# Reshaping a helical minibinder against a DUF805 protein

The starting design was a 67-residue minibinder that laid two helices against a largely helical site on a DUF805 domain-containing protein from Sphingomonadaceae.

Target sequence: MDVGEVLFAYRGRVGRLPFVATIAASWVLLFASRYDIRFVHFLAGLSQPALLGSMAMAAWIASAVMVKRLHDVGWSGLNTIWIALLALLGDPLDTSAPLLMGTAAVSIFAQLWLCIEPGARRANRFGNAAPLGG

Starting binder: SEDEKKLKALAKELSKVDFIIFFLLMAIARSGIGSGLGKKLIKILEKEIKKHEKIHKEMQKIIKKIQ

Along binder helix 1, Glu4, Leu7 and Ala11 covered target Ile37 and Val40, Phe19 lay against target Ala84, Leu85 and Leu88, and Phe22 met target Ala59, Trp60 and Ser63. From helix 2, His52 hydrogen-bonded to target Gln48, and His56 and Gln60 to the target backbone around Ala44. All structures and binding outcomes here came from prediction, and none was measured.

## 1. Glu4Ile and Glu53Tyr

The Glu4Ile and Glu53Tyr mutant was a far poorer predicted binder than the start. The glutamates had rested against target Ile37 and Gln48, respectively. The mutant could not be placed reliably, leaving no new contacts to interpret, and neither substitution could be singled out.

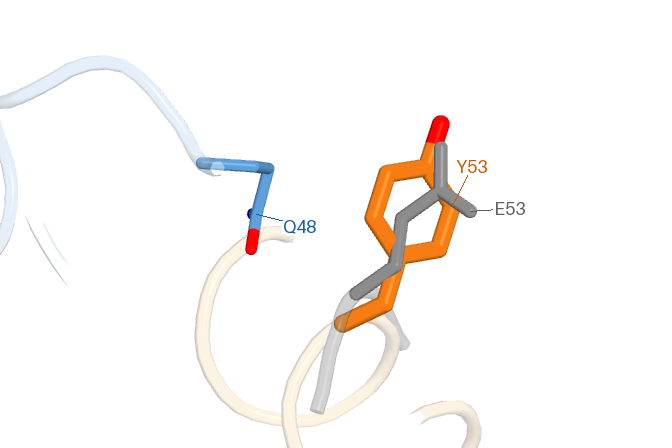
Glu53Tyr beside target Gln48, with the old side chain gray, the new one orange and the target blue. These views use one predicted model apiece and draw its polar contacts as dashes; the description keeps to bonds found in a majority of the models.

## 2. Ala29Phe

Ala29Phe came out about level with the start in the prediction and was dropped. Neither side chain engaged the target consistently, so the ring apparently added bulk without finding a partner.

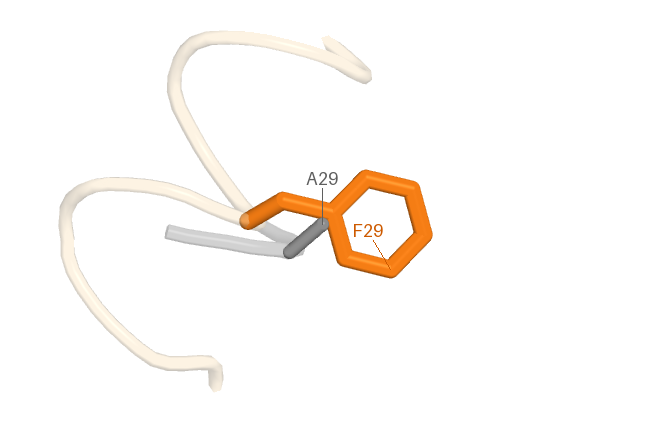
Ala29Phe, with no target residue near enough to draw.

## 3. Ile21Met and Glu53Lys

Together, Ile21Met and Glu53Lys were computed to be unfavorable. Methionine settled against target Leu52, which isoleucine had only grazed, while lysine kept the contact with target Gln48 despite reversing the charge. These contacts did not explain the decline.

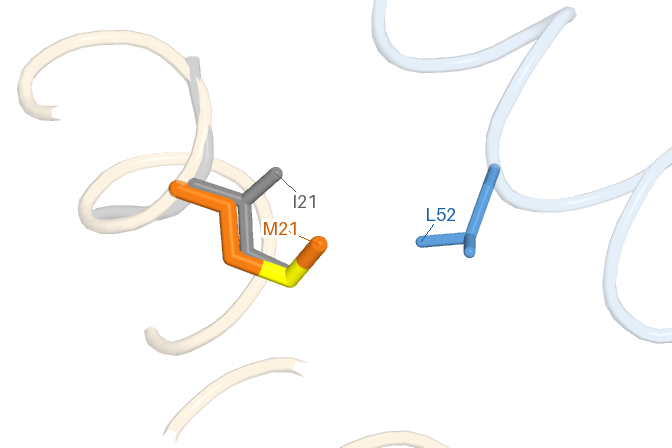
Ile21Met beside target Leu52.

## 4. Glu53Gln

Glu53Gln came out behind the start in the prediction. Glutamine, similar in size but uncharged, still lay against target Gln48, but the backbone of binder Ile49 lost its hydrogen bond to that residue. In this pose, glutamate may have helped hold that arrangement together.

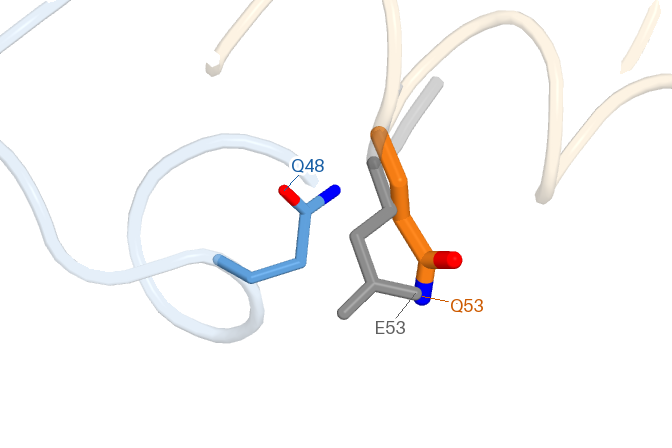
Glu53Gln beside target Gln48.

## 5. Ala11Asn

Ala11Asn was expected to help, and it became the running best. Asparagine kept alanine's contact with target Val40 and added a hydrogen bond to the backbone of target Ser33. That bond plausibly outweighed losses elsewhere, including the salt bridge from binder Lys12 to target Asp91 and the hydrogen bond from binder Ser15 to target Arg34.

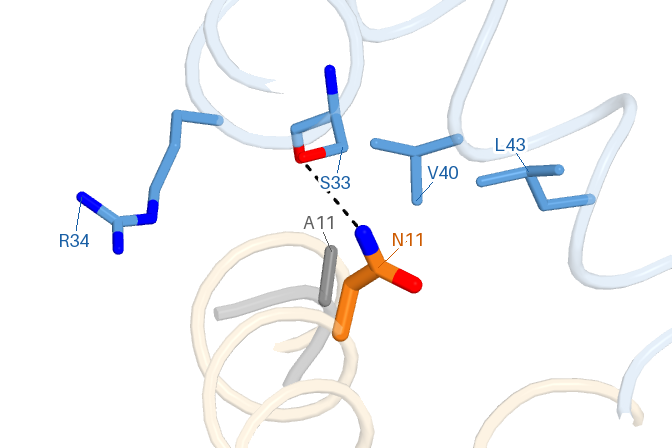
Ala11Asn among target Ser33, Arg34, Val40 and Leu43.

## 6. Asn11Ala and Leu14Phe

Asn11Ala with Leu14Phe left predicted binding about unchanged, so the running best stood. Alanine gave up the bond to target Ser33, while phenylalanine pressed against target Leu51, which leucine had scarcely reached. The binder shifted, and its Ser15 regained the bond to target Arg34. Gains and losses may have cancelled.

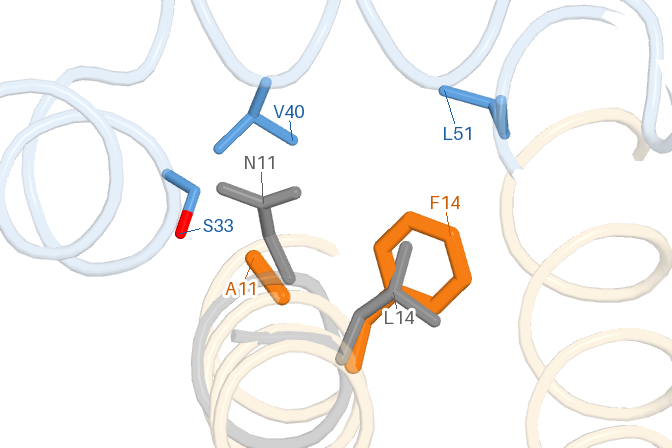
Asn11Ala and Leu14Phe near target Ser33, Val40 and Leu51, with the old binder overlaid on the new pose.

## 7. Ser15Ala

Ser15Ala gave a better predicted binder and was carried forward with Asn11. Both side chains only brushed target Leu88, so the contacts offered no explanation. Serine had already lost its bond to target Arg34, and alanine's stronger helical preference may have made it the better occupant.

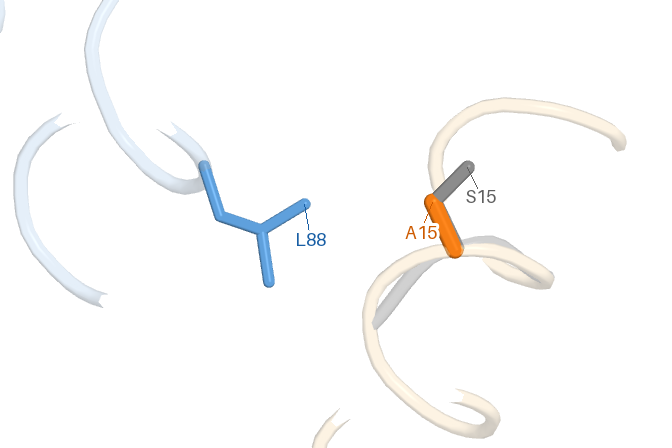
Ser15Ala beside target Leu88.

## 8. Glu4Leu and Leu7Ile

Glu4Leu and Leu7Ile together came out far behind the running best in the prediction. Both positions loosened their hold on target Ile37, although Ile7 still met target Val40. Binder Lys8 also left target Ile37, gaining polar contacts with target Tyr35 and Asp91, and binder Asn11 lost its packing against target Val40. A poorer fit over this hydrophobic patch was a plausible cause.

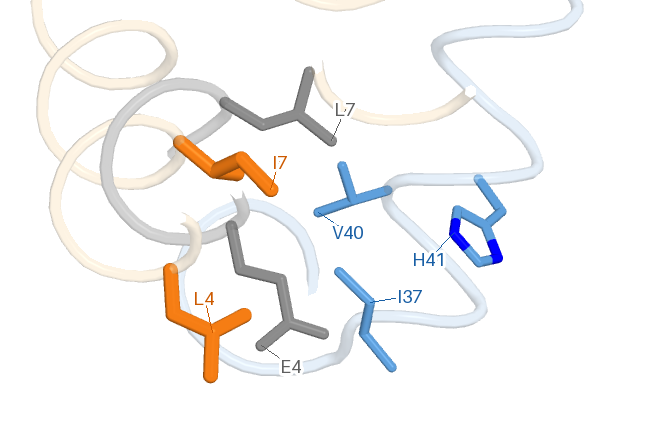
Leu7Ile and Glu4Leu near target Ile37, Val40 and His41.

## 9. His56Phe

His56Phe was expected to hurt badly. Histidine had hydrogen-bonded to the backbone of target Ala44 and Leu46. Phenylalanine occupied much the same place, against target Ala44, Gln48 and Leu51, but had no ring nitrogens to make those bonds. The site seemed to need the ring's polarity as well as its shape.

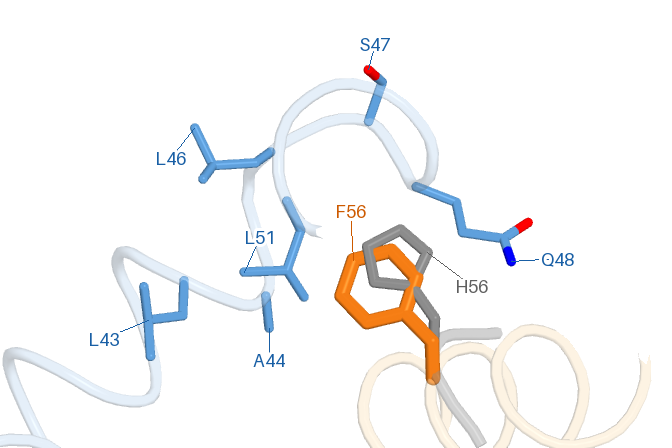
His56Phe among target Leu43, Ala44, Leu46, Ser47, Gln48 and Leu51.

## 10. Phe19Ile and Phe22Ser

Phe19Ile with Phe22Ser was computed to be strongly unfavorable. Isoleucine kept target Leu88 and reached target Leu89, but gave up target Ala84 and Leu85. Serine hardly reached target Ala59 and lost target Trp60. Removing so much nonpolar surface probably drove the decline, though the two contributions could not be separated.

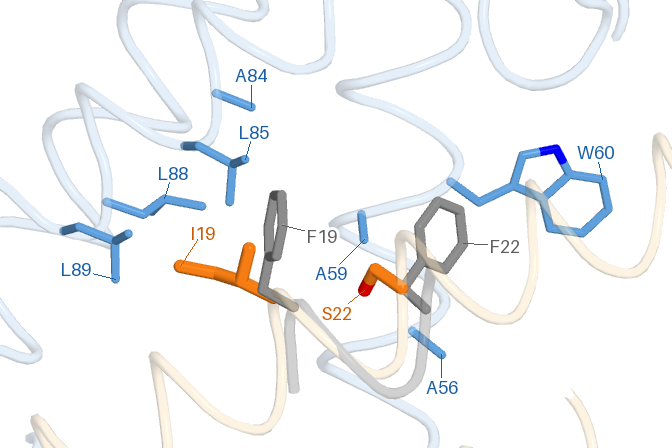
Phe19Ile and Phe22Ser with target residues including Ala59, Trp60, Ala84, Leu85, Leu88 and Leu89.

## 11. Ile21Met and Phe23Asn

The Ile21Met and Phe23Asn mutant came out ahead in the prediction, and both substitutions joined the running best. Position 21 moved from target Leu52 to Met55. Phe23 had only skimmed target Ile81, whereas the smaller asparagine tucked against target Ala84 and Leu88.

The whole binder also shifted: its Glu4 and Leu7 left target Ile37, its Asn11 gained a hydrogen bond to the backbone of target Arg34, and its Phe19 reached target Leu30. The benefit may have come from this reseating, which could not be credited to either substitution alone.

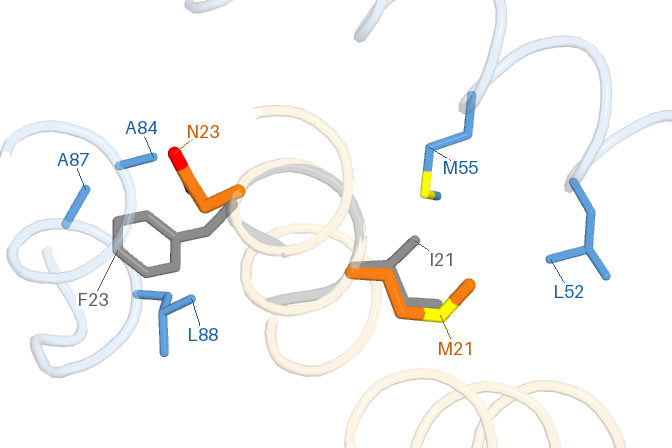
Phe23Asn and Ile21Met near target Leu52, Met55, Ala84, Ala87 and Leu88, with the old binder overlaid on the new pose.

## 12. Asn11Ala

Asn11Ala alone made a much poorer predicted binder. Alanine still touched target Val40 but could not bond to the backbone of target Ser33 and Arg34. Binder Leu7 returned to target Ile37 and Val40 without rescuing the mutant, suggesting that the amide was an important anchor in this pose.

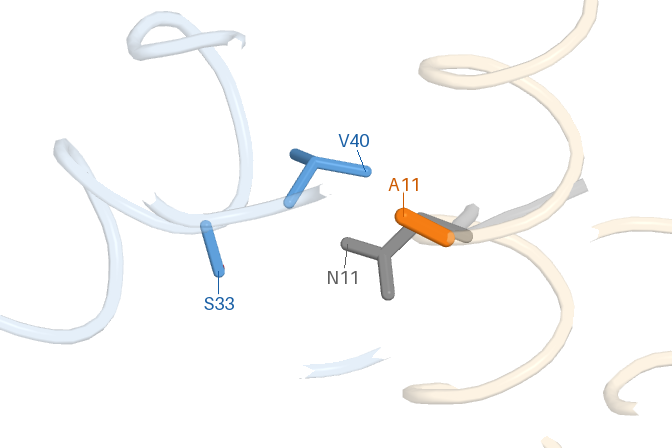
Asn11Ala near target Ser33 and Val40, with the old binder overlaid on the new pose.

## 13. Met21Ile and Ala29Phe

Met21Ile with Ala29Phe was computed to be roughly neutral and was not kept. Isoleucine preserved the contact with target Met55. Alanine had lain at the fringe of target Tyr10 and Ser63, whereas phenylalanine reached target Ala56, Ala59 and Trp60. Binder Phe22 lost target Met55, perhaps offsetting the added packing.

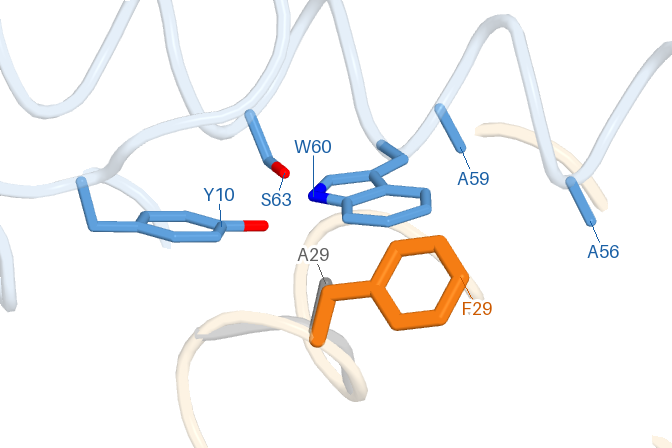
Ala29Phe among target Tyr10, Ala56, Ala59, Trp60 and Ser63.

## 14. Glu53Gln

Glu53Gln was now expected neither to help nor to hurt, and glutamate stayed. It had only grazed target Gln48 in the shifted pose, and glutamine made fuller contact. Glutamate's reduced role might explain why the earlier penalty disappeared.

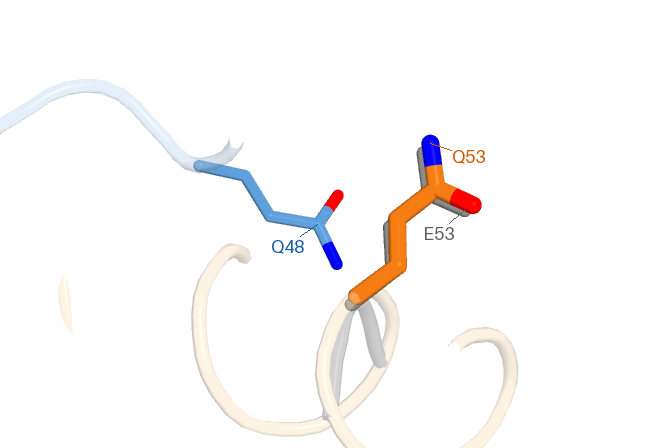
Glu53Gln next to target Gln48.

## 15. Ile62Leu

Ile62Leu finished about even with the running best in the prediction and was set aside. Neither isomer made lasting contact with the target, consistent with a conservative substitution outside the interface.

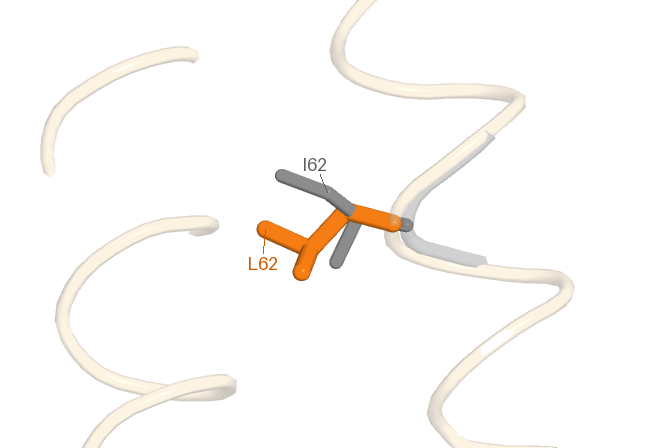
Ile62Leu, with no target residue close enough to show.

## 16. Asn11Ala and His56Phe

Asn11Ala combined with His56Phe came out far behind in the prediction. Asparagine had bonded to the backbone of target Ser33 and Arg34, and histidine to that of target Leu46. No dependable pose emerged, but neither replacement side chain could form such bonds, and each had already been very unfavorable alone.

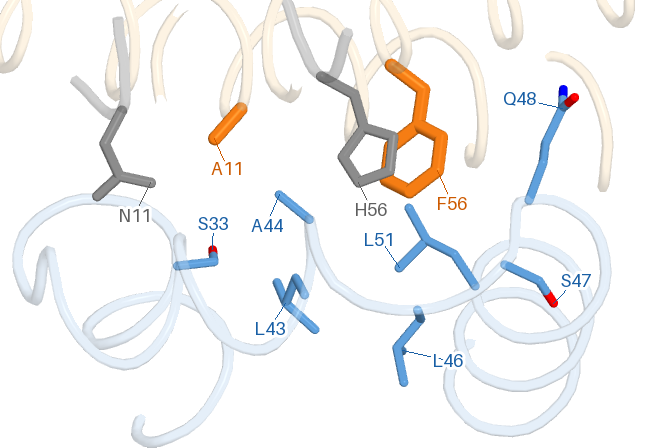
His56Phe and Asn11Ala with target residues including Ser33, Ala44, Leu46, Gln48 and Leu51.

## The final design and what the target wanted

The overall best was mutant 11, carrying Ala11Asn, Ser15Ala, Ile21Met and Phe23Asn. It was a far better predicted binder than the start, with a confidently modelled interface.

Final binder: SEDEKKLKALNKELAKVDFIMFNLLMAIARSGIGSGLGKKLIKILEKEIKKHEKIHKEMQKIIKKIQ

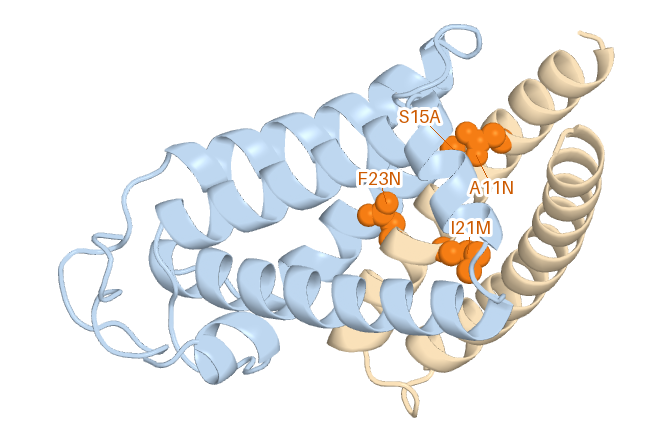
The final complex, with the target pale blue, the binder pale orange and the side chains changed from the start as orange spheres.

The predictions favored a polar anchor on each binder helix, bonded to the target backbone: Asn11 at target Ser33 and Arg34, and His56 at target Leu46. Binder His52 and Gln60 added hydrogen bonds, though neither was varied.

They also favored large nonpolar side chains along helix 1. In the final pose, binder Phe19 met target Leu30, Ala87, Leu88 and Pro92, while binder Met21, Phe22, Leu25 and Met26 covered the target helix from Met55 to Met66. Alanine was preferred to serine at binder position 15, and Met21 and Asn23 were favored as a pair. Added bulk at position 29 brought no evident gain, and nothing tried at 53 bettered glutamate.

The changes to avoid, as predicted, were removing either anchor's hydrogen-bonding groups, shrinking Phe19 and Phe22 together, and the paired substitutions that made binder position 4 hydrophobic.